The target was a DUF2507 domain-containing protein from Periweissella, with this sequence: MIDATYEKLIAADGQPNAFAVNVLRDVLIPDVLQEDTASILYWAGKSLARKYPLASADEIVIFFLNAGFGELELIKDDTNQQYWRITGAFVDNRFTANENVPDFNLEAGFIAQQTEQQGDLAAEANFEVNAKKHEVKIHVQIDFTADVAL

The starting design was a minibinder of 63 residues: MSVEEFIELFMELFEEMLEIIRAARESSGDDDERLARLERKLLQAIEELAEEYEAVRRRRERQ

Predicted complex (target, then binder):
Amino acid sequence: MIDATYEKLIAADGQPNAFAVNVLRDVLIPDVLQEDTASILYWAGKSLARKYPLASADEIVIFFLNAGFGELELIKDDTNQQYWRITGAFVDNRFTANENVPDFNLEAGFIAQQTEQQGDLAAEANFEVNAKKHEVKIHVQIDFTADVAL
Amino acid sequence: MSVEEFIELFMELFEEMLEIIRAARESSGDDDERLARLERKLLQAIEELAEEYEAVRRRRERQ
């Protein structure tokens, strides 16, 4: 199943598909969802992670490349938080194509849910952008006050 | 991922969220007005994605 999805992503023409995907993500969906865009996309990211549970940070990085979310890097990994960075051509295109800051809550929700599934601890995330650098940082907070027996 | 596959993915995600919202509204809660708004927006988003999917298919068939 993962192999079939991977083969489809590799076969796709990335540049034309990236533009079409960006129009859907940055124009059509926000136009319908309006002020609820952030919350709905964050929740959709969690749903996506439940459909495609991943076992490691490296698998999340590979998923990002194949899904066209960008080049993902784990910057800092502490017991109660993580910092990730997203860059690359897909992210560059989203910043260049939009006058407004693009929404990255789908990515934040996906990473938060993957982190929660991998660590069996509650996790939530948000994003910050550096529009000049075309850079997105995802901050994940992990609630380790739960069960120590884990 | 093709444009059609991307549209299908988002429709599937929004349909799952819709099921969760409808279940939450049946179980009760003081957030029913907010949940109703989210339900309407998800239904509209699914409809717009379905129309875009059909438009993309028609362009291919006319080539």

The site was largely helical. The target's Val21, Leu24, Ile29, Val32, Ile40, Trp43 and Leu48 formed a hydrophobic surface, accompanied by a basic Lys51 and an acidic pair, Glu35 and Asp36. The binder's first helix covered much of that surface with Phe6, Ile7, Leu9, Phe10, Leu13, Phe14, Met17, Ile20 and Ile21, while its Glu16 paired with target Lys51. Its second helix brought Arg37 and Lys41 to the acidic pair, and Gln44 and Glu48 to target Val32.

All structures and changes in binding described here were computed, and none was checked by measurement. Each variant was built on the best design so far, the incumbent, and compared with it.

A45Y was predicted to be highly detrimental to binding relative to the starting design. Binder Ala45, on the second helix, had only grazed the target's Val32 and Leu33, and with tyrosine there the binder could not be placed reliably. A light contact need not mean spare room: the space that held a methyl group was probably too small for an aromatic ring.

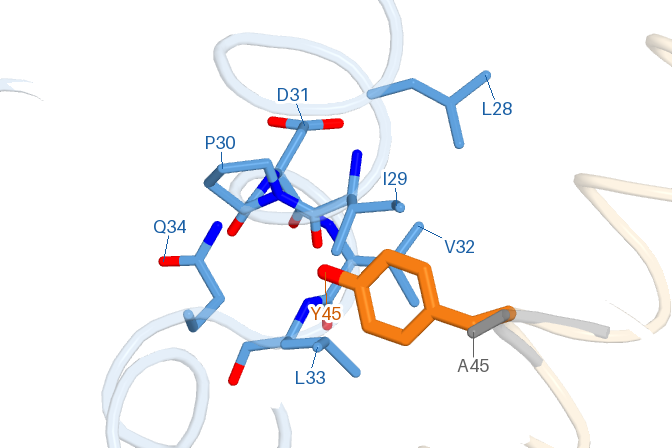
A45Y is laid onto the earlier design's pose near target Val32 and Leu33, with the old side chain gray, the new one orange and target residues blue. The close-ups each come from a single predicted structure, whose polar contacts are dashed; the text follows the consensus of the predictions, so the two can differ.

With L9P, the modelled interaction suffered badly. Binder Leu9 had rested against target Leu48, whereas the proline variant had no dependable bound arrangement. Proline lacks the amide hydrogen that a helix uses for backbone hydrogen bonding, so it may have distorted the first helix as well as removing a hydrophobic contact.

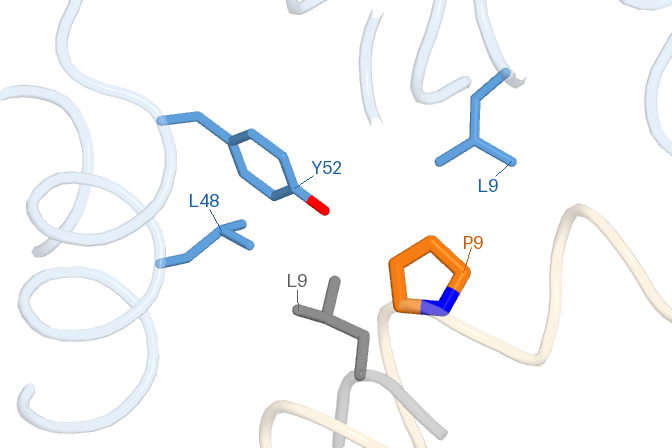
The binder's L9P is shown with the target's own Leu9, Leu48 and Tyr52.

The F14D/M17L variant was compared with the incumbent, and its predicted binding was far worse. Binder Phe14 had touched target Ile29, and binder Met17 had spanned target Ile40, Trp43 and Ala44. No convincing complex emerged afterward. Burying a charged aspartate among nonpolar groups was a plausible cause, although its effect could not be separated from that of the leucine.

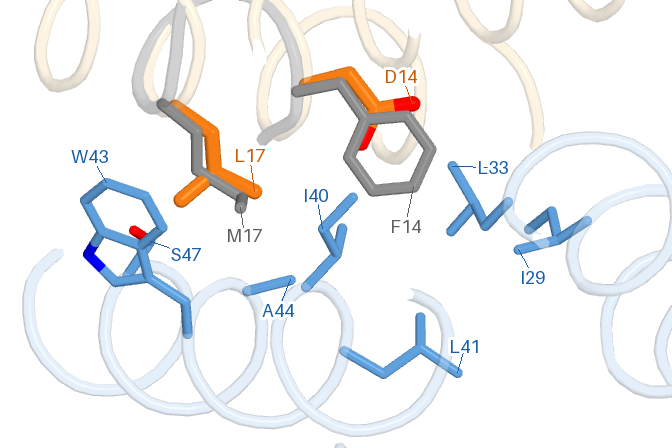
F14D/M17L is overlaid on the earlier pose among target Ile29, Ile40, Trp43 and Ala44.

I20E was predicted to be strongly beneficial. Binder Ile20 had simply leaned on target Trp43. Glutamate preserved that packing, accepted a hydrogen bond from the tryptophan and formed a salt bridge with target Arg50. These polar partners apparently outweighed the contacts that binder Leu13 lost with target Ala44 and Lys51. The variant became the incumbent.

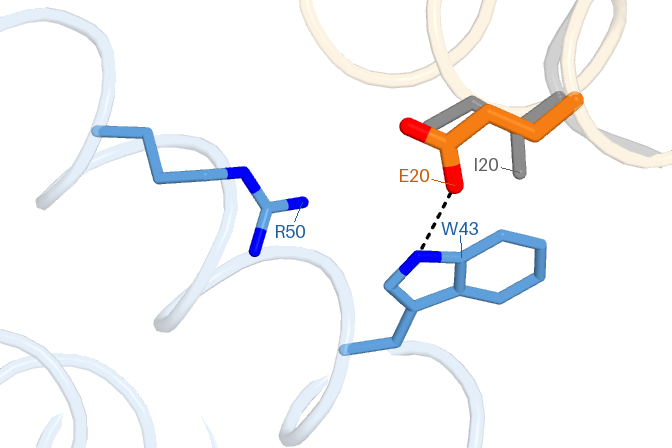
I20E is shown with target Trp43 and Arg50.

The computed interaction suffered greatly with L42Y/Q44M/Q63K. Binder positions 42 and 44 still met target Ile40 and Val32, respectively, and position 63 still had no lasting contact. Elsewhere, binder Met1 gained contact with target Ala67, while binder Glu20 lost its packing against target Trp43. These modest shifts did not explain so large a decline.

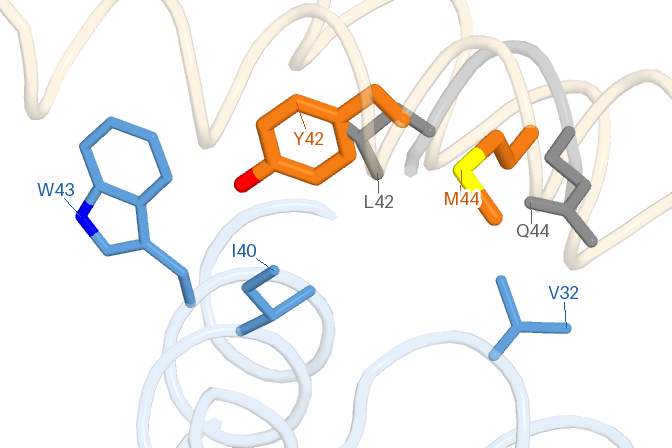
L42Y and Q44M appear beside target Val32, Ile40 and Trp43.

Set against the incumbent, L9W/K41H/Q44I was expected to bind far worse. Binder Trp9 reached beyond target Leu48 to Phe63, Ala67 and Phe69, and binder Ile44 stayed on target Val32. Binder His41 made hydrogen bonds to target Leu33 and Asp36 but lacked lysine's salt bridges to the acidic pair. Histidine is mostly uncharged at neutral pH, so lost attraction may have mattered, as may crowding by the tryptophan.

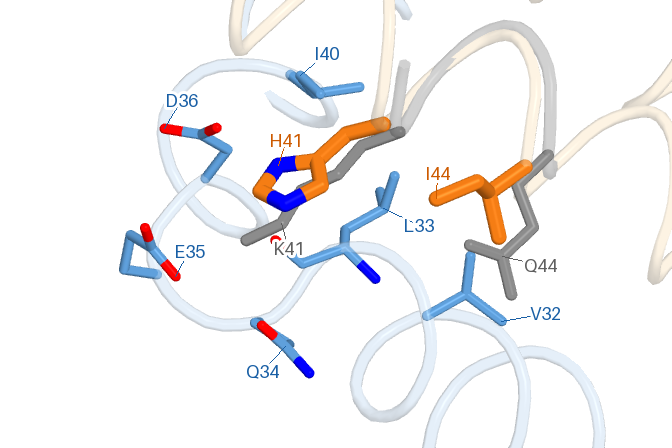
K41H and Q44I are shown with target Val32, Leu33, Glu35 and Asp36.

S2V/F6M was likely neutral for binding, and the incumbent stayed. Binder Ser2 had brushed target Asn17, whereas valine found no steady partner. Methionine at binder position 6 kept target Val21 and exchanged target Arg25 for Leu24. New contacts elsewhere, including binder Phe14 with target Ile40, brought no net predicted gain.

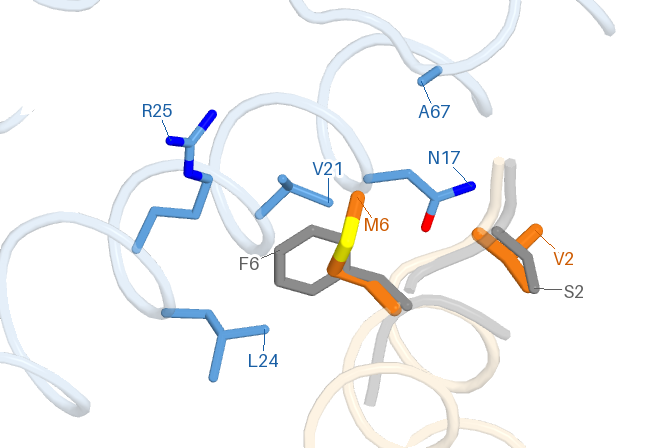
S2V/F6M appears with target Asn17, Val21, Leu24 and Arg25.

The predicted interaction suffered with K41R. Like the lysine before it, binder Arg41 formed a hydrogen bond to the backbone of target Leu33 and salt bridges to the acidic pair, and it also reached target Gln34. Binder Leu13 regained target Ala44, but binder Gln44 lost target Val32. With charge pairing intact, the contacts offered no clear reason for the decline.

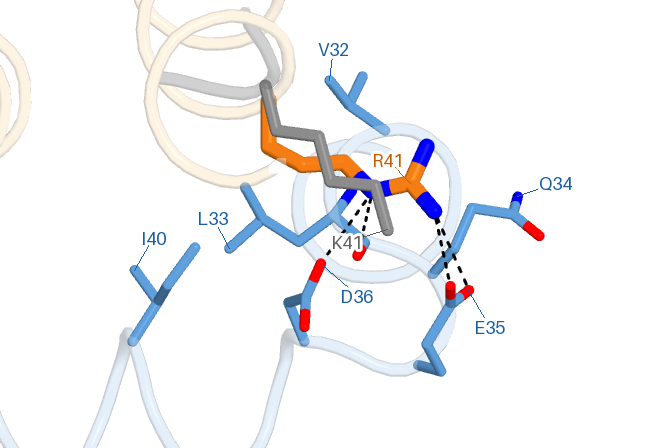
K41R is shown beside target Leu33, Gln34, Glu35 and Asp36.

S2H/L13S/E48M was assessed next, and its modelled binding was worse. Binder position 2 remained marginal, while binder Met48 added target Leu28 and Ile29 to the existing Val32 contact. Serine at binder position 13 touched target Ala44 in place of Ser47 and Leu48, and binder Ile7 and Gln44 lost their partners. Giving up leucine's nonpolar bulk may have cost more than methionine supplied, but no substitution was tested alone.

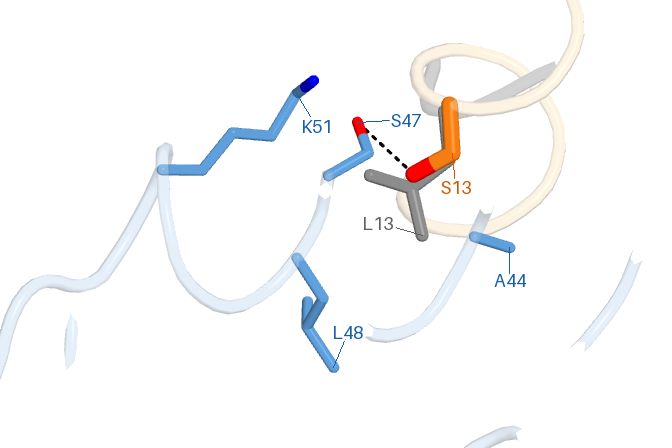
L13S appears with target Ala44, Ser47, Leu48 and Lys51.

I7L/L38I was predicted to be beneficial. Each substitution exchanged one isomer for another and kept its partners: target Leu24 for binder position 7, and target Asp36 and Ile40 for binder position 38. Around them, binder Phe6 gained target Leu24 and Ile29, while binder Phe10 and Met17 lost target Ile29 and Ile40, respectively. Altered branching may have let the helices settle more comfortably. Both substitutions joined I20E in the incumbent.

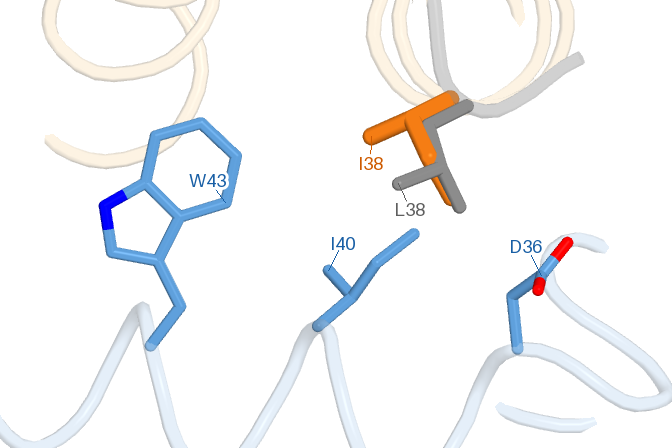
L38I is shown with target Asp36, Ile40 and Trp43.

With M17N, the computed interaction suffered. Binder Met17 had lain against target Trp43, Ala44 and Ser47. Asparagine kept the tryptophan contact and made a hydrogen bond to the serine, but no longer reached the alanine. A polar group must shed water to enter an interface, and the new bond probably did not repay both that cost and the lost packing.

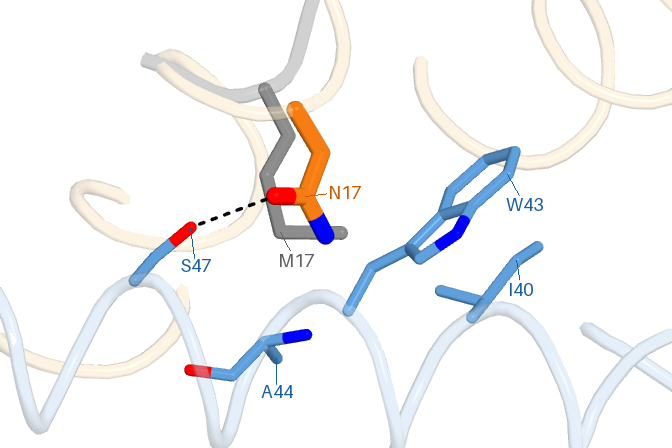
M17N appears among target Ile40, Trp43, Ala44 and Ser47.

The F10Y/L13V/M17I variant was weighed against the incumbent and predicted to bind far worse. Binder Phe10 had contacted target Leu106, while binder Leu13 and Met17 had covered the target helix from Trp43 to Leu48. The variant's position on the target was uncertain. An added hydroxyl and two side chains branched close to the backbone could each have disturbed this face of the first helix.

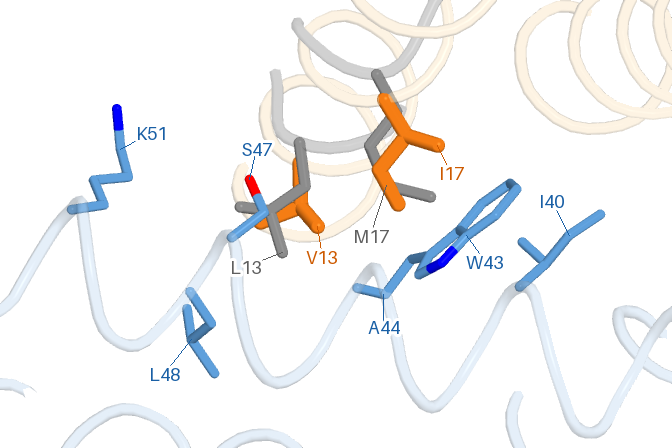
L13V and M17I are shown with target Trp43, Ala44, Ser47 and Leu48.

M17T was expected to be highly detrimental. Threonine retained target Trp43 and Ala44 but lost Ser47, and farther along the helix binder Phe6 and Leu9 parted from target Ile29 and Leu48. Together with the asparagine result, this suggested that methionine's long, flexible, nonpolar side chain suited the position better than shorter replacements.

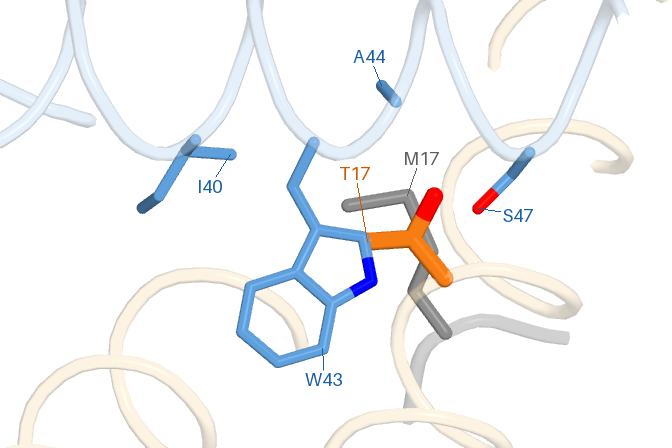
M17T appears with target Ile40, Trp43, Ala44 and Ser47.

The modelled interaction benefited from F10M/I21T/K41R. Binder position 10 switched from target Leu106 to Ile29, and binder Thr21 only skimmed target Trp43, where isoleucine had packed. Binder Arg41 preserved the backbone hydrogen bond and salt bridges while adding target Gln34 and Ile40. Binder Phe14 and Met17 also gained target Ile40, although binder Glu20 lost its hydrogen bond to target Trp43. Because K41R alone had fared worse in an earlier background, arginine's value may have depended on its neighbours, or the other substitutions may have offset its cost. All three were carried forward.

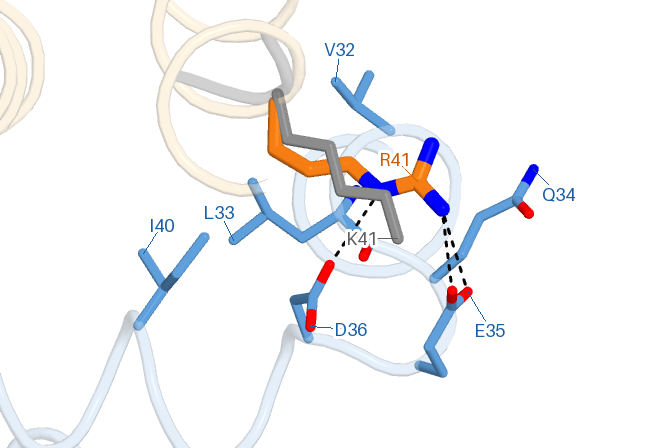
K41R is shown with target Leu33, Gln34, Glu35, Asp36 and Ile40.

R59T was compared with this new incumbent, and its predicted binding was about equivalent. Neither residue at binder position 59 held a lasting contact with the target, which probably explained the tolerance. A backbone hydrogen bond appeared between binder Val3 and target Asn17 without evident benefit, and the substitution was not kept.

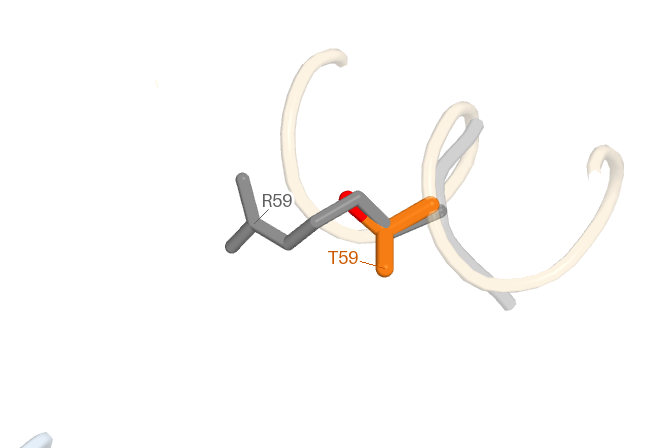
R59T is shown with the old binder laid onto the new pose and no target residue near enough to draw.

V3P/E20I/R41K was predicted to be severely detrimental. Binder Val3 had touched target Asn17 and Ala20, binder Glu20 had rested on target Trp43, and binder Arg41 had engaged the acidic pair. The variant yielded no trustworthy complex. Undoing I20E was a reasonable suspect, but the proline and the return to lysine could also have contributed.

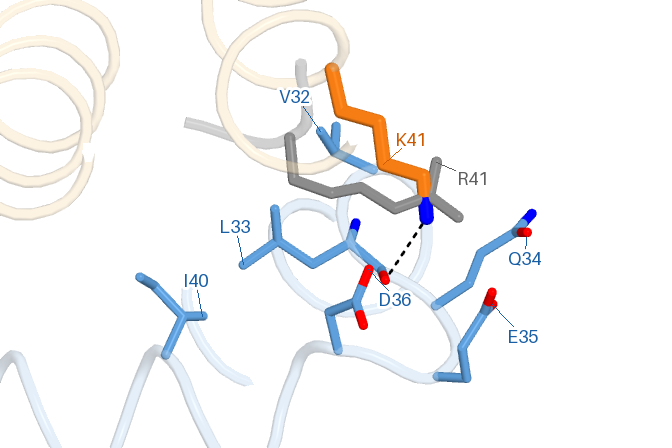
R41K appears beside target Leu33, Glu35, Asp36 and Ile40.

With E12R/R37A/R59K, the computed interaction suffered heavily, and the binder's placement became unreliable. Binder Glu12 had been just within reach of target Lys51, binder Arg37 had formed salt bridges with the acidic pair, and binder Arg59 had no steady partner. Removing those bridges while putting a positive charge near the target's lysine may have spoiled the charge match at both places.

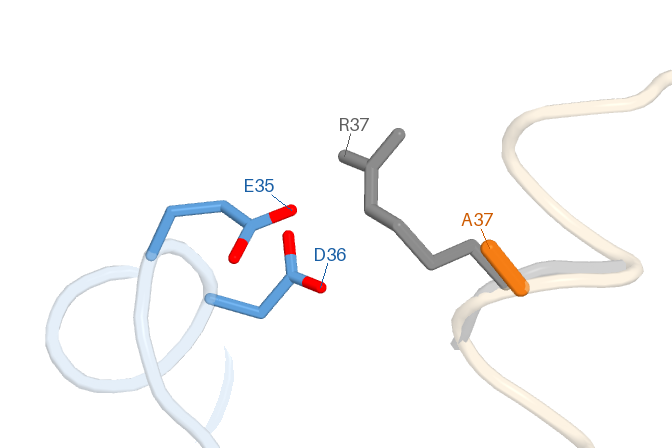
R37A is overlaid on the earlier pose next to target Glu35 and Asp36.

The L7Y/R41Y variant was evaluated, and its expected binding was far worse. Binder Leu7 had sat against target Leu24, and binder Arg41 had combined packing, hydrogen bonding and charge pairing around target Asp36. No well-defined bound position remained. Tyrosine could not supply arginine's charge, and either ring may have been hard to accommodate.

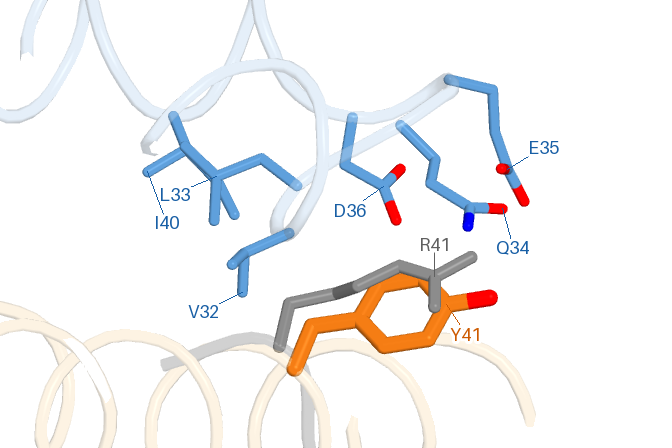
R41Y is laid onto the earlier pose near target Leu33, Glu35 and Asp36.

L7F was likely detrimental to binding relative to the incumbent. Phenylalanine still met target Leu24, but binder Arg37 lost its salt bridge to target Glu35, and binder Leu49 lost target Ile29. The larger ring may have nudged the binder enough to loosen contacts on its other helix.

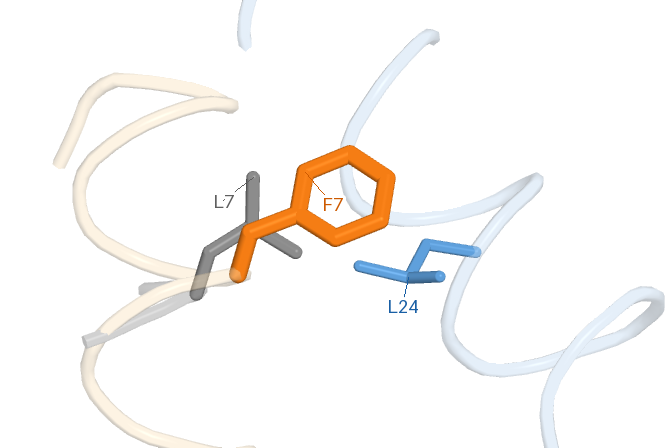
L7F is shown against target Leu24.

The best design overall carried I7L/F10M/I20E/I21T/L38I/K41R. It had a confidently modelled interface and was predicted to bind far better than the start. Its sequence was: MSVEEFLELMMELFEEMLEETRAARESSGDDDERLARIERRLLQAIEELAEEYEAVRRRRERQ

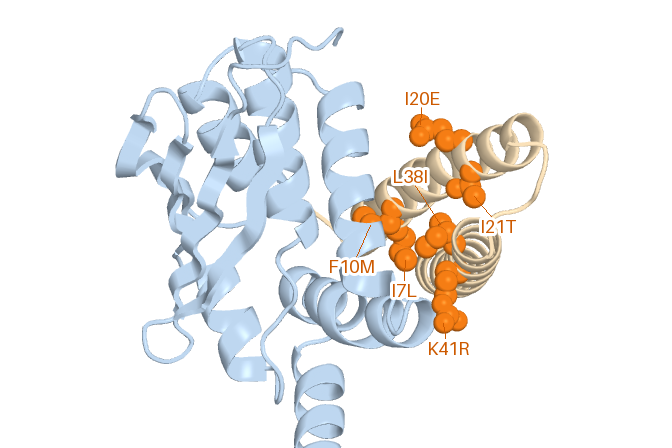
The whole final complex is shown with the target pale blue, the binder pale orange and the side chains that differ from the start as orange spheres.

Against this target, the predictions favored a first helix with a continuous nonpolar face. Binder Phe6, Leu7 and Met10 covered the target from Val21 to Ile29, binder Leu9 and Leu13 met target Leu48, and binder Phe14 and Met17 met target Ile40. Methionine was preferred at binder position 17, where it also reached target Trp43 and Ala44, and leucine was preferred to phenylalanine at position 7. Acidic residues bordered this face, with binder Glu16 opposite target Lys51 and binder Glu20 beside target Trp43. Glutamate at position 20 gave the clearest single gain, although its initial polar bonds did not persist in the final model.

On the binder's second helix, the predictions favored long, positively charged side chains at positions 37 and 41 facing target Glu35 and Asp36, an aliphatic residue at 38 and a small one at 45. They argued against proline within the first helix, short polar residues at 17 and an aromatic ring at 45. Variants that removed the charge at 37 or 41, or put polar residues at 13 or 14, also fared poorly, though always alongside other substitutions. Extra contacts alone were an unreliable guide, since several variants gained them with no improvement in predicted binding.